The target is a bacterial protein containing a HicB-like antitoxin domain, and the binder is a 118-residue nanobody (VHH).

Target sequence: MVVDIVIKKAIDGFSAEIPSIKGCESWAHDEETALEKILELASFYLKLPKDKFKLDKARKEEDTIIYKLIFHKS

Starting nanobody: EVQLVESGGGLVQPGGSLTLSCAASGFTSSIQIMAWYRQAPGKKRELVAGIARYGITRYMDSVKGRFTISRDNAKNSVYLQMNSLRAEDTAVYYCAAIAFTYYITKYWGQGTLVTVSS

Folding the sequences together gives this model.
Amino acid sequence: MVVDIVIKKAIDGFSAEIPSIKGCESWAHDEETALEKILELASFYLKLPKDKFKLDKARKEEDTIIYKLIFHKS
Amino acid sequence: EVQLVESGGGLVQPGGSLTLSCAASGFTSSIQIMAWYRQAPGKKRELVAGIARYGITRYMDSVKGRFTISRDNAKNSVYLQMNSLRAEDTAVYYCAAIAFTYYITKYWGQGTLVTVSS
């Protein structure tokens, strides 16, 4: 199963969201922390420990970075 | 100072009900997830129920239909309504909060004992 993580650079930091999951969004001053926060939420919403996730950086366009979050539900 | 204060634990007969409450104070960031965990003697701490700030809930299978988690975002409080209690529900129940500070921080309360016994 695959969902998109969308990270956008803003003036003072980075926002992250998983658009397919309502309310799954985060913000931080740096990309890595925004990503870590969104993965913590994803673990809760998807009912999976984070070590079951795989990330692929799919695209980088101007101020937007898209990761593919890859996981298997047993 | 960040604090989570549980209340509502006690002794109850099988089939009875209890409501656990947890009040959070001292948080400067929004609390993303509030949850109840429990730990019986000799067992690992396990998630009982969790609720995200937008209202999405998660329950362990053995409590579905018997337990209800709710939160009051204005009071930073979380509640666990426990109905149809069984002996295997006996444990120390812990309130937990996951907050987005500069990083991700998980906070724990001190626990409240729930005993289900005839």
């Amino acid at each position: 199963m695959v969902v998109d993580i969308v990270i956008k650079k803003a003036i003072d930091g980075f926002s992250a969201e998983i658009p397919s999951i309502k309310g799954c969004e985060s913000w931080a001053h740096d990309e890595e922390t925004a990503l870590e926060k969104i993965l913590e939420l994803a673990s809760f919403y998807l009912k999976l420990p984070k070590d079951k996730f795989k990330l692929d950086k799919a695209r980088k366009e101007e101020d937007t970075i898209i990761y593919k979050l890859i996981f298997h539900k047993s | 100072e960040v604090q989570l204060v549980e209340s509502g634990g006690g002794l109850v007969q099988p089939g009875g009900s209890l409501t656990l409450s947890c009040a959070a104070s001292g948080f400067t960031s929004s609390i993303q997830i509030m949850a109840w965990y429990r730990q019986a003697p000799g067992k690992k701490r396990e998630l009982v129920a969790g609720i995200a700030r937008y209202g999405i809930t998660r329950y362990m299978d053995s409590v579905k239909g018997r337990f209800t988690i709710s939160r009051d975002n204005a009071k930073n409080s979380v509640y666990l309504q426990m109905n149809s209690l069984r002996a295997e529900d006996t444990a120390v129940y812990y309130c937990a909060a996951i907050a987005f500070t500069y990083y991700i921080t998980k906070y724990w309360g001190q626990g409240t004992l729930v005993t289900v016994s005839s």

The site on the target comprises helix residues T33, E36, K37, E40, L41, S43, F44 and Y45, strand residues E25 and S26, and loop residues K22, G23 and K47.

All structures and effects on binding here are computed, not measured. Numbering runs sequentially along each chain and follows no antibody scheme. Each variant is compared with its parent, the best design so far.

## Variant 1: Y102P

The starting nanobody has no reliable pose, so the contacts of its CDR3 residue Y102 are unknown. Is Y102P a neutral edit?

Prediction: No, it is detrimental. The pose stays uncertain, leaving no contacts to explain the loss, and the parent is kept.

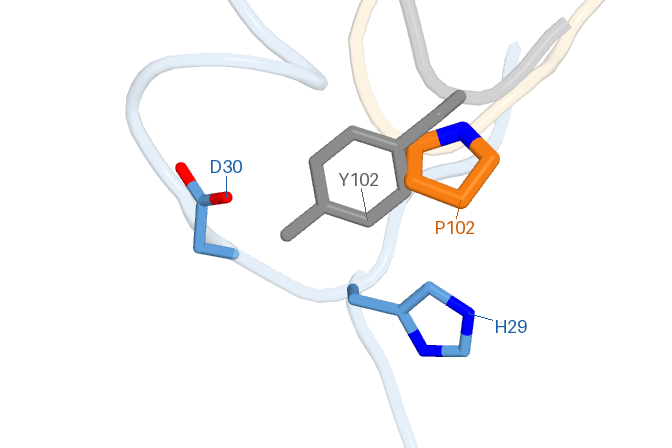
Y102P is shown with the old side chain in gray, the new one in orange, and target H29 and D30 in blue. Dashes in these pictures mark polar contacts in a single prediction; some don't hold up in repeat predictions, and the text doesn't count them.

## Variant 2: I33W and I51L

Neither I33 in CDR1 nor I51 in CDR2 has assignable contacts. Would the nanobody bind better or worse after I33W and I51L?

Prediction: Worse, apparently. No dependable pose emerges, and the effect of the bulky tryptophan cannot be separated from that of the leucine.

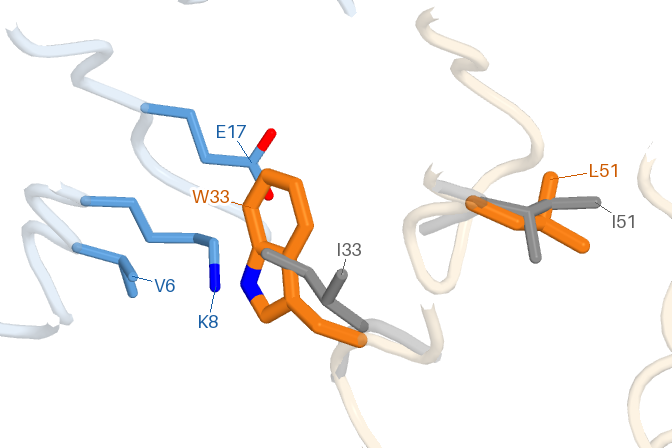
I33W and I51L appear with target V6, K8 and E17, with the old binder laid onto the new pose.

## Variant 3: F100L

F100L trades an aromatic CDR3 side chain, its partners still unknown, for a smaller aliphatic one. What is the expected effect on binding?

Prediction: Essentially none. Neither design settles convincingly on the target, and the parent stays.

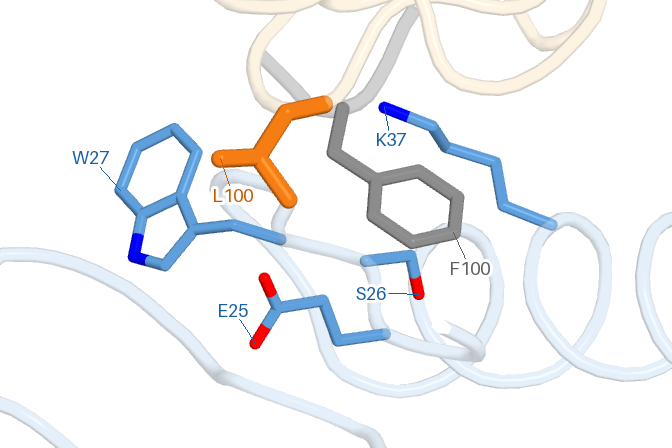
F100L appears with target E25, S26, W27 and K37, with the old binder laid onto the new pose.

## Variant 4: I33W and Y103T

I33W enlarges a CDR1 side chain and Y103T shrinks one in CDR3, neither with known contacts. Is this variant an improvement?

Prediction: No, a regression, and its placement is unresolved. Both variants containing I33W lose ground, but neither isolates it.

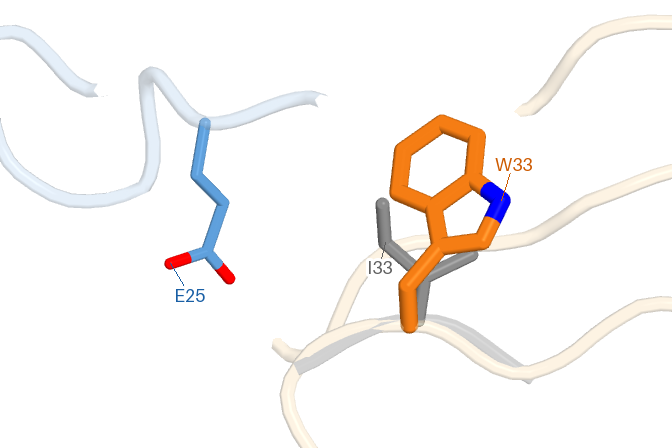
I33W appears with target E25, with the old binder laid onto the new pose.

## Variant 5: R58E

R58E reverses a charge in CDR2, at a position whose contacts are undefined. Would binding suffer?

Prediction: Yes, it would. Without a trustworthy pose, the loss cannot be traced to a particular interaction.

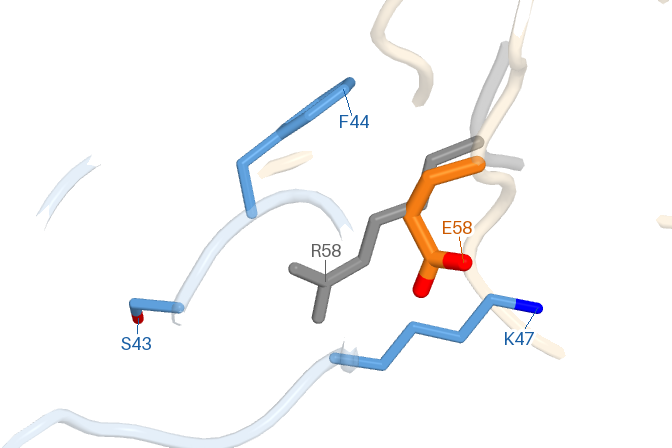
R58E is shown with target S43, F44 and K47.

## Variant 6: I98T

The parent is still the starting nanobody, with no defined partners for I98 in CDR3. Is I98T neutral for binding?

Prediction: No, it is highly beneficial, and this variant becomes the parent. The nanobody now has a defined pose, in which T98 grazes target E40. A smaller, polar side chain probably suits that acidic neighbor better than isoleucine does.

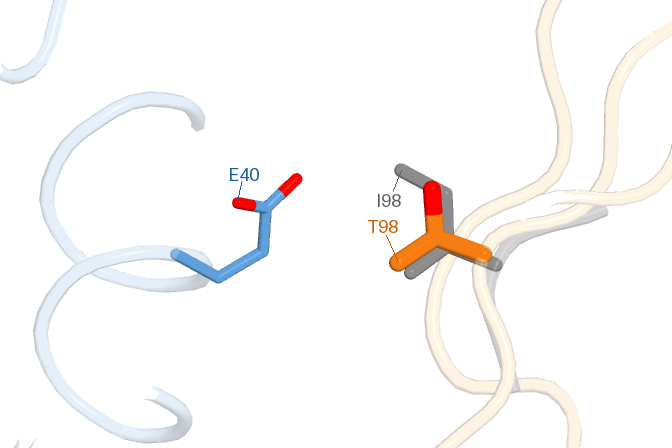
I98T is shown beside target E40.

## Variant 7: I56T

I56 in CDR2 rests against target Y45. Would binding be better or worse after I56T?

Prediction: Better, and the edit is carried forward. T56 still meets target Y45, so the contacts alone do not explain the gain. Threonine may preserve the packing while exposing less hydrophobic surface.

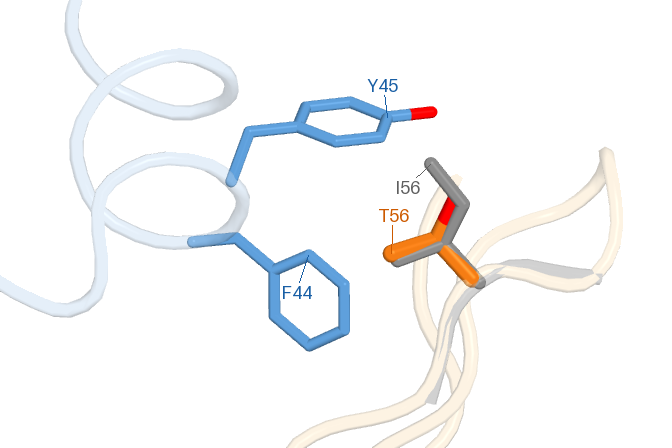
I56T is shown with target F44 and Y45.

## Variant 8: Y54N and F100Q

Y54 in CDR2 lies against target G23, while F100 in CDR3 contacts target S26, K37 and L41. What effect should Y54N with F100Q have?

Prediction: Greatly diminished binding. The pose becomes unreliable. Replacing two aromatic rings with polar amides probably removes important packing, though each edit's share is unknown.

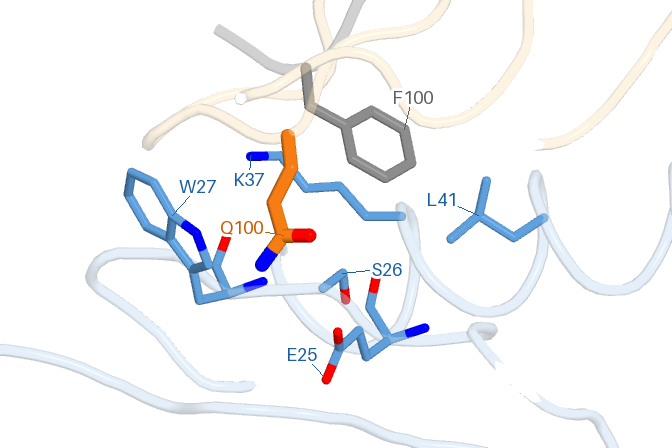
F100Q is shown with target E25, S26, W27, K37 and L41.

## Variant 9: G50M and A52L

In CDR2, G50 brushes target F44, and A52 sits against target F44 and Y45. Do G50M and A52L together improve binding?

Prediction: No, they are a large regression. The nanobody loses its defined pose, suggesting too little room for one or both larger side chains against these rings.

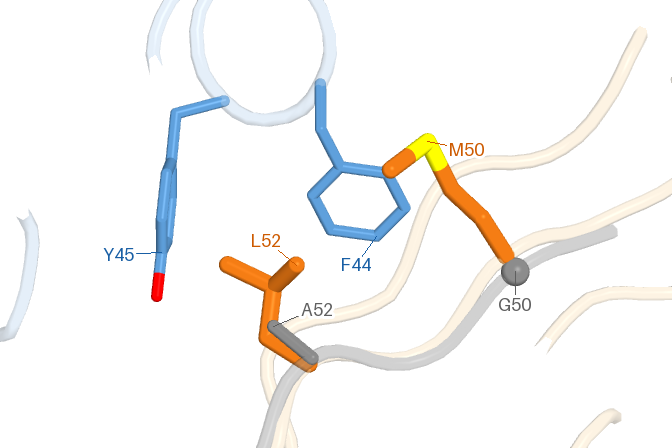
G50M and A52L appear with target F44 and Y45, with the variant laid onto the parent's pose.

## Variant 10: I33M

I33 in CDR1 contacts target L41 and F44. If I33M were made, would binding suffer?

Prediction: Yes, it would. M33 keeps target F44 but loses L41. Branched isoleucine seems to fit this hydrophobic patch better than flexible methionine.

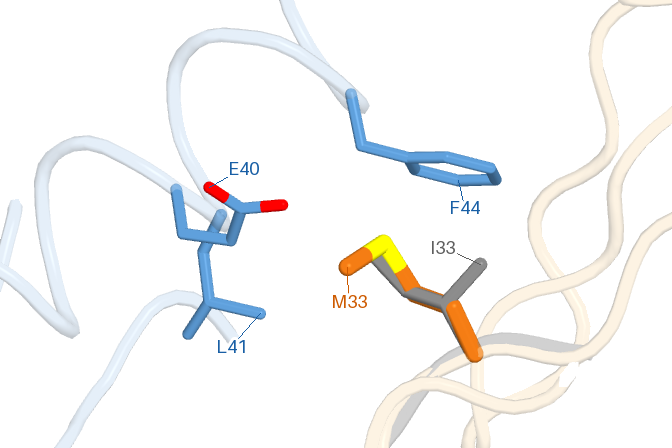
I33M is shown with target E40, L41 and F44.

## Variant 11: T57H

T57 in CDR2 makes no consistent contact with the target. Is T57H a neutral edit?

Prediction: No, it is detrimental. H57 gains a glancing contact with target F44, which does not explain the loss. An added contact need not be a useful one.

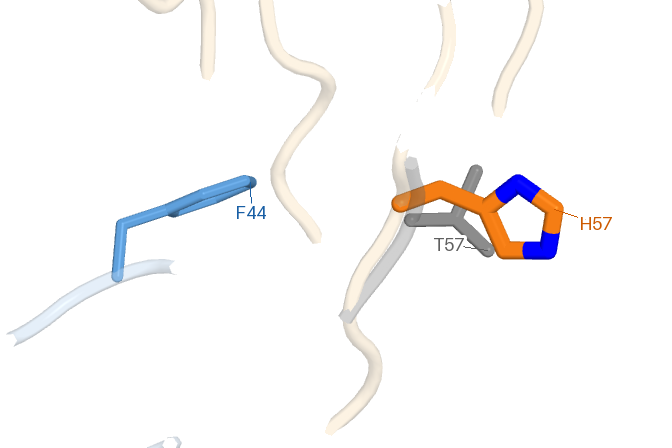
T57H is shown beside target F44.

## Variant 12: R58Y and F100W

Binder R58 lies against target F44 and K47, and binder F100 against target S26, K37 and L41. Would binding be better or worse after R58Y and F100W?

Prediction: Much worse, apparently. No reliable pose remains. Either new ring system could be too bulky for its place.

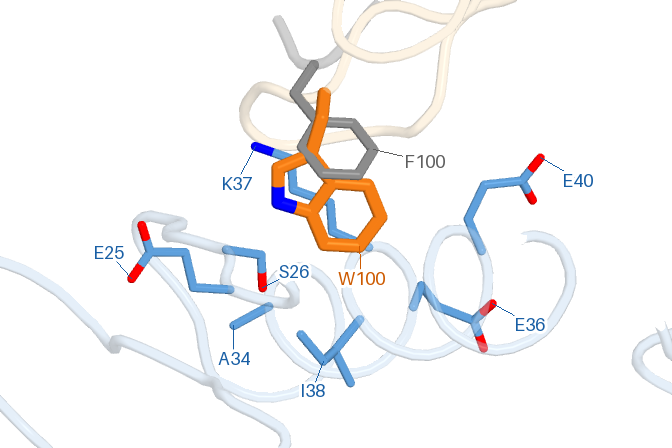
F100W appears with target residues including S26, K37 and E40, with the variant laid onto the parent's pose.

## Variant 13: I33T and K106G

Binder I33 touches target L41 and F44, whereas K106 in CDR3 has no regular target partner. What is the expected effect of I33T with K106G?

Prediction: A steep drop in binding, with an uncertain pose. Threonine may cover the hydrophobic patch poorly, and glycine may loosen CDR3, but the two effects cannot be separated.

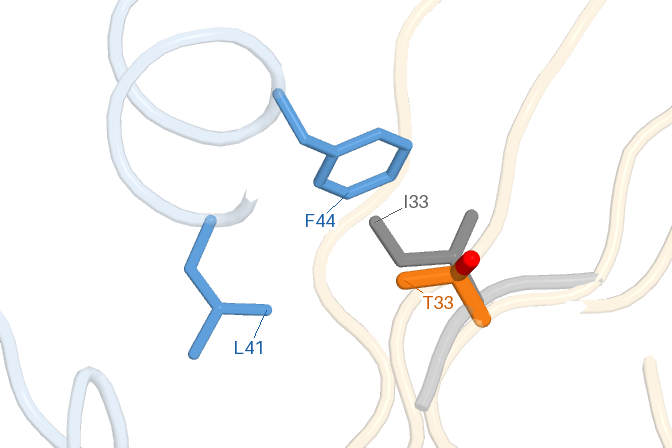
I33T appears with target L41 and F44, with the variant laid onto the parent's pose.

## Variant 14: F100L

In the current parent, which carries I98T and I56T, F100 nestles against target S26, K37 and L41. Is F100L an improvement here?

Prediction: No, a severe regression, and the pose is no longer dependable. Leucine probably cannot replace the ring's broad packing surface. The same edit may be neutral in variant 3 because that parent has no settled interface to lose.

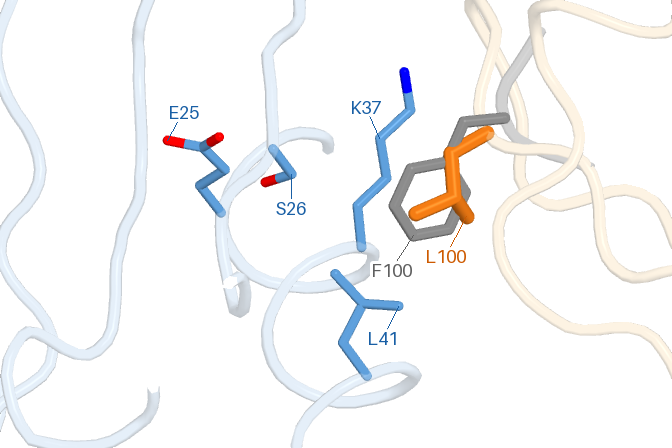
F100L is shown with target E25, S26, K37 and L41.

## Variant 15: T57Y and R58Q

In CDR2, T57 has no persistent target contact, while R58 leans on target F44 and K47. Would binding suffer with T57Y and R58Q?

Prediction: Yes, it would. Y57 finds no steady partner, while Q58 keeps both contacts and adds a hydrogen bond to the backbone of target F44. These contacts do not account for the decline.

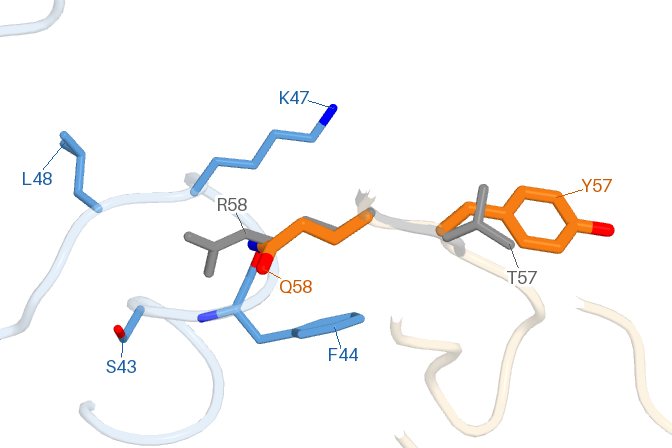
T57Y and R58Q are shown with target S43, F44, K47 and L48.

## Variant 16: Y54V and Y102R

Y54 in CDR2 contacts target G23, and Y102 in CDR3 contacts target H29. Are Y54V and Y102R together neutral for binding?

Prediction: No, they are beneficial, and both enter the parent. V54 keeps target G23 and adds Y45, while R102 leaves target H29 and skims T33 and K37. Compact valine may fit better beside the target's ring, but neither edit can be credited alone.

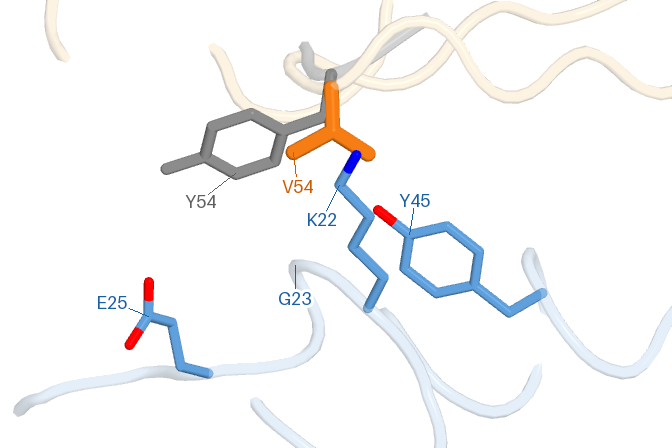
Y54V is shown with target K22, G23, E25 and Y45.

## Variant 17: A52S and F100L

Binder A52 meets target F44 and Y45, and binder F100 meets target S26, K37 and L41. Would the nanobody bind better or worse after A52S and F100L?

Prediction: Far worse. S52 keeps its partners and adds a hydrogen bond to target Y45, while L100 retains target K37 and L41 but loses S26. Variant 14 makes F100L the likely cause, though A52S may contribute.

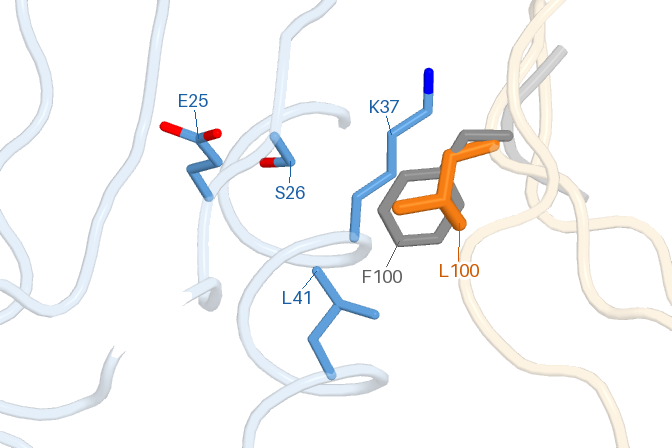
F100L is shown among target E25, S26, K37 and L41.

## Variant 18: G50Y

G50 in CDR2 only just reaches target F44. What is the expected effect of G50Y?

Prediction: Sharply diminished binding, with no credible pose, so the parent stays. As in variant 9, a large side chain here probably crowds the interface.

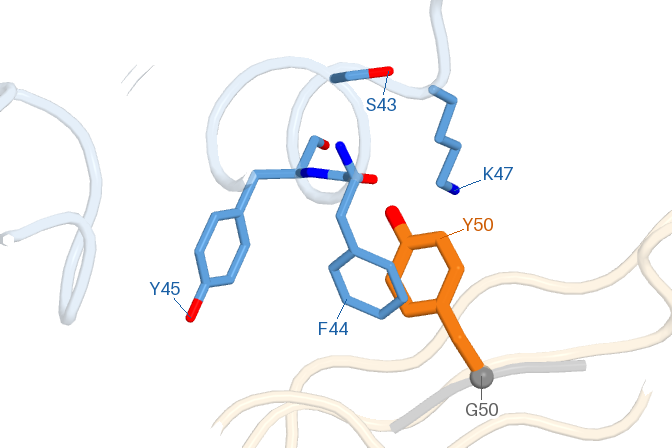
G50Y appears with target S43, F44, Y45 and K47, with the variant laid onto the parent's pose.

## What this target wants

The best design is variant 16, carrying Y54V, I56T, I98T and Y102R. It is predicted to bind far better than the starting nanobody, with a confidently modelled interface.

Final sequence: EVQLVESGGGLVQPGGSLTLSCAASGFTSSIQIMAWYRQAPGKKRELVAGIARVGTTRYMDSVKGRFTISRDNAKNSVYLQMNSLRAEDTAVYYCAATAFTRYITKYWGQGTLVTVSS

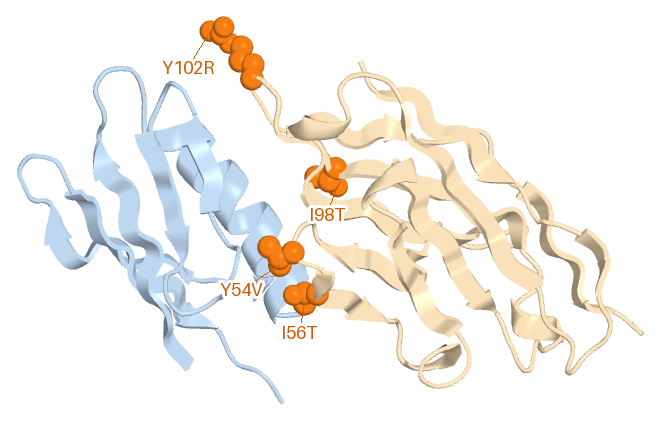
The final complex shows the target in pale blue and the binder in pale orange, with side chains that differ from the start as orange spheres.

Around target L41, F44 and Y45, the predictions favor compact side chains that pack closely. Binder I33 supplies a branched hydrophobe for L41 and F44, small G50 and A52 appear to leave room for the rings, and V54 and T56 meet Y45. Binder R58 lies along target F44 and K47, and every variant replacing it fares worse. Framework K64 also sits near target K47, a possible repulsion that no variant tests.

In CDR3, the predictions favor a small polar threonine at 98 beside target E40, and phenylalanine at 100 against target S26, K37 and L41. Binder T101 adds a backbone hydrogen bond to target K37, and binder I104 rests on target E36, K37 and E40, though neither position is varied.

The predictions argue against bulk at binder position 50 and possibly 52, against isoleucine at 98, and against replacing I33 or F100. They also suggest judging an edit in a parent with a settled pose, and never by a new hydrogen bond alone.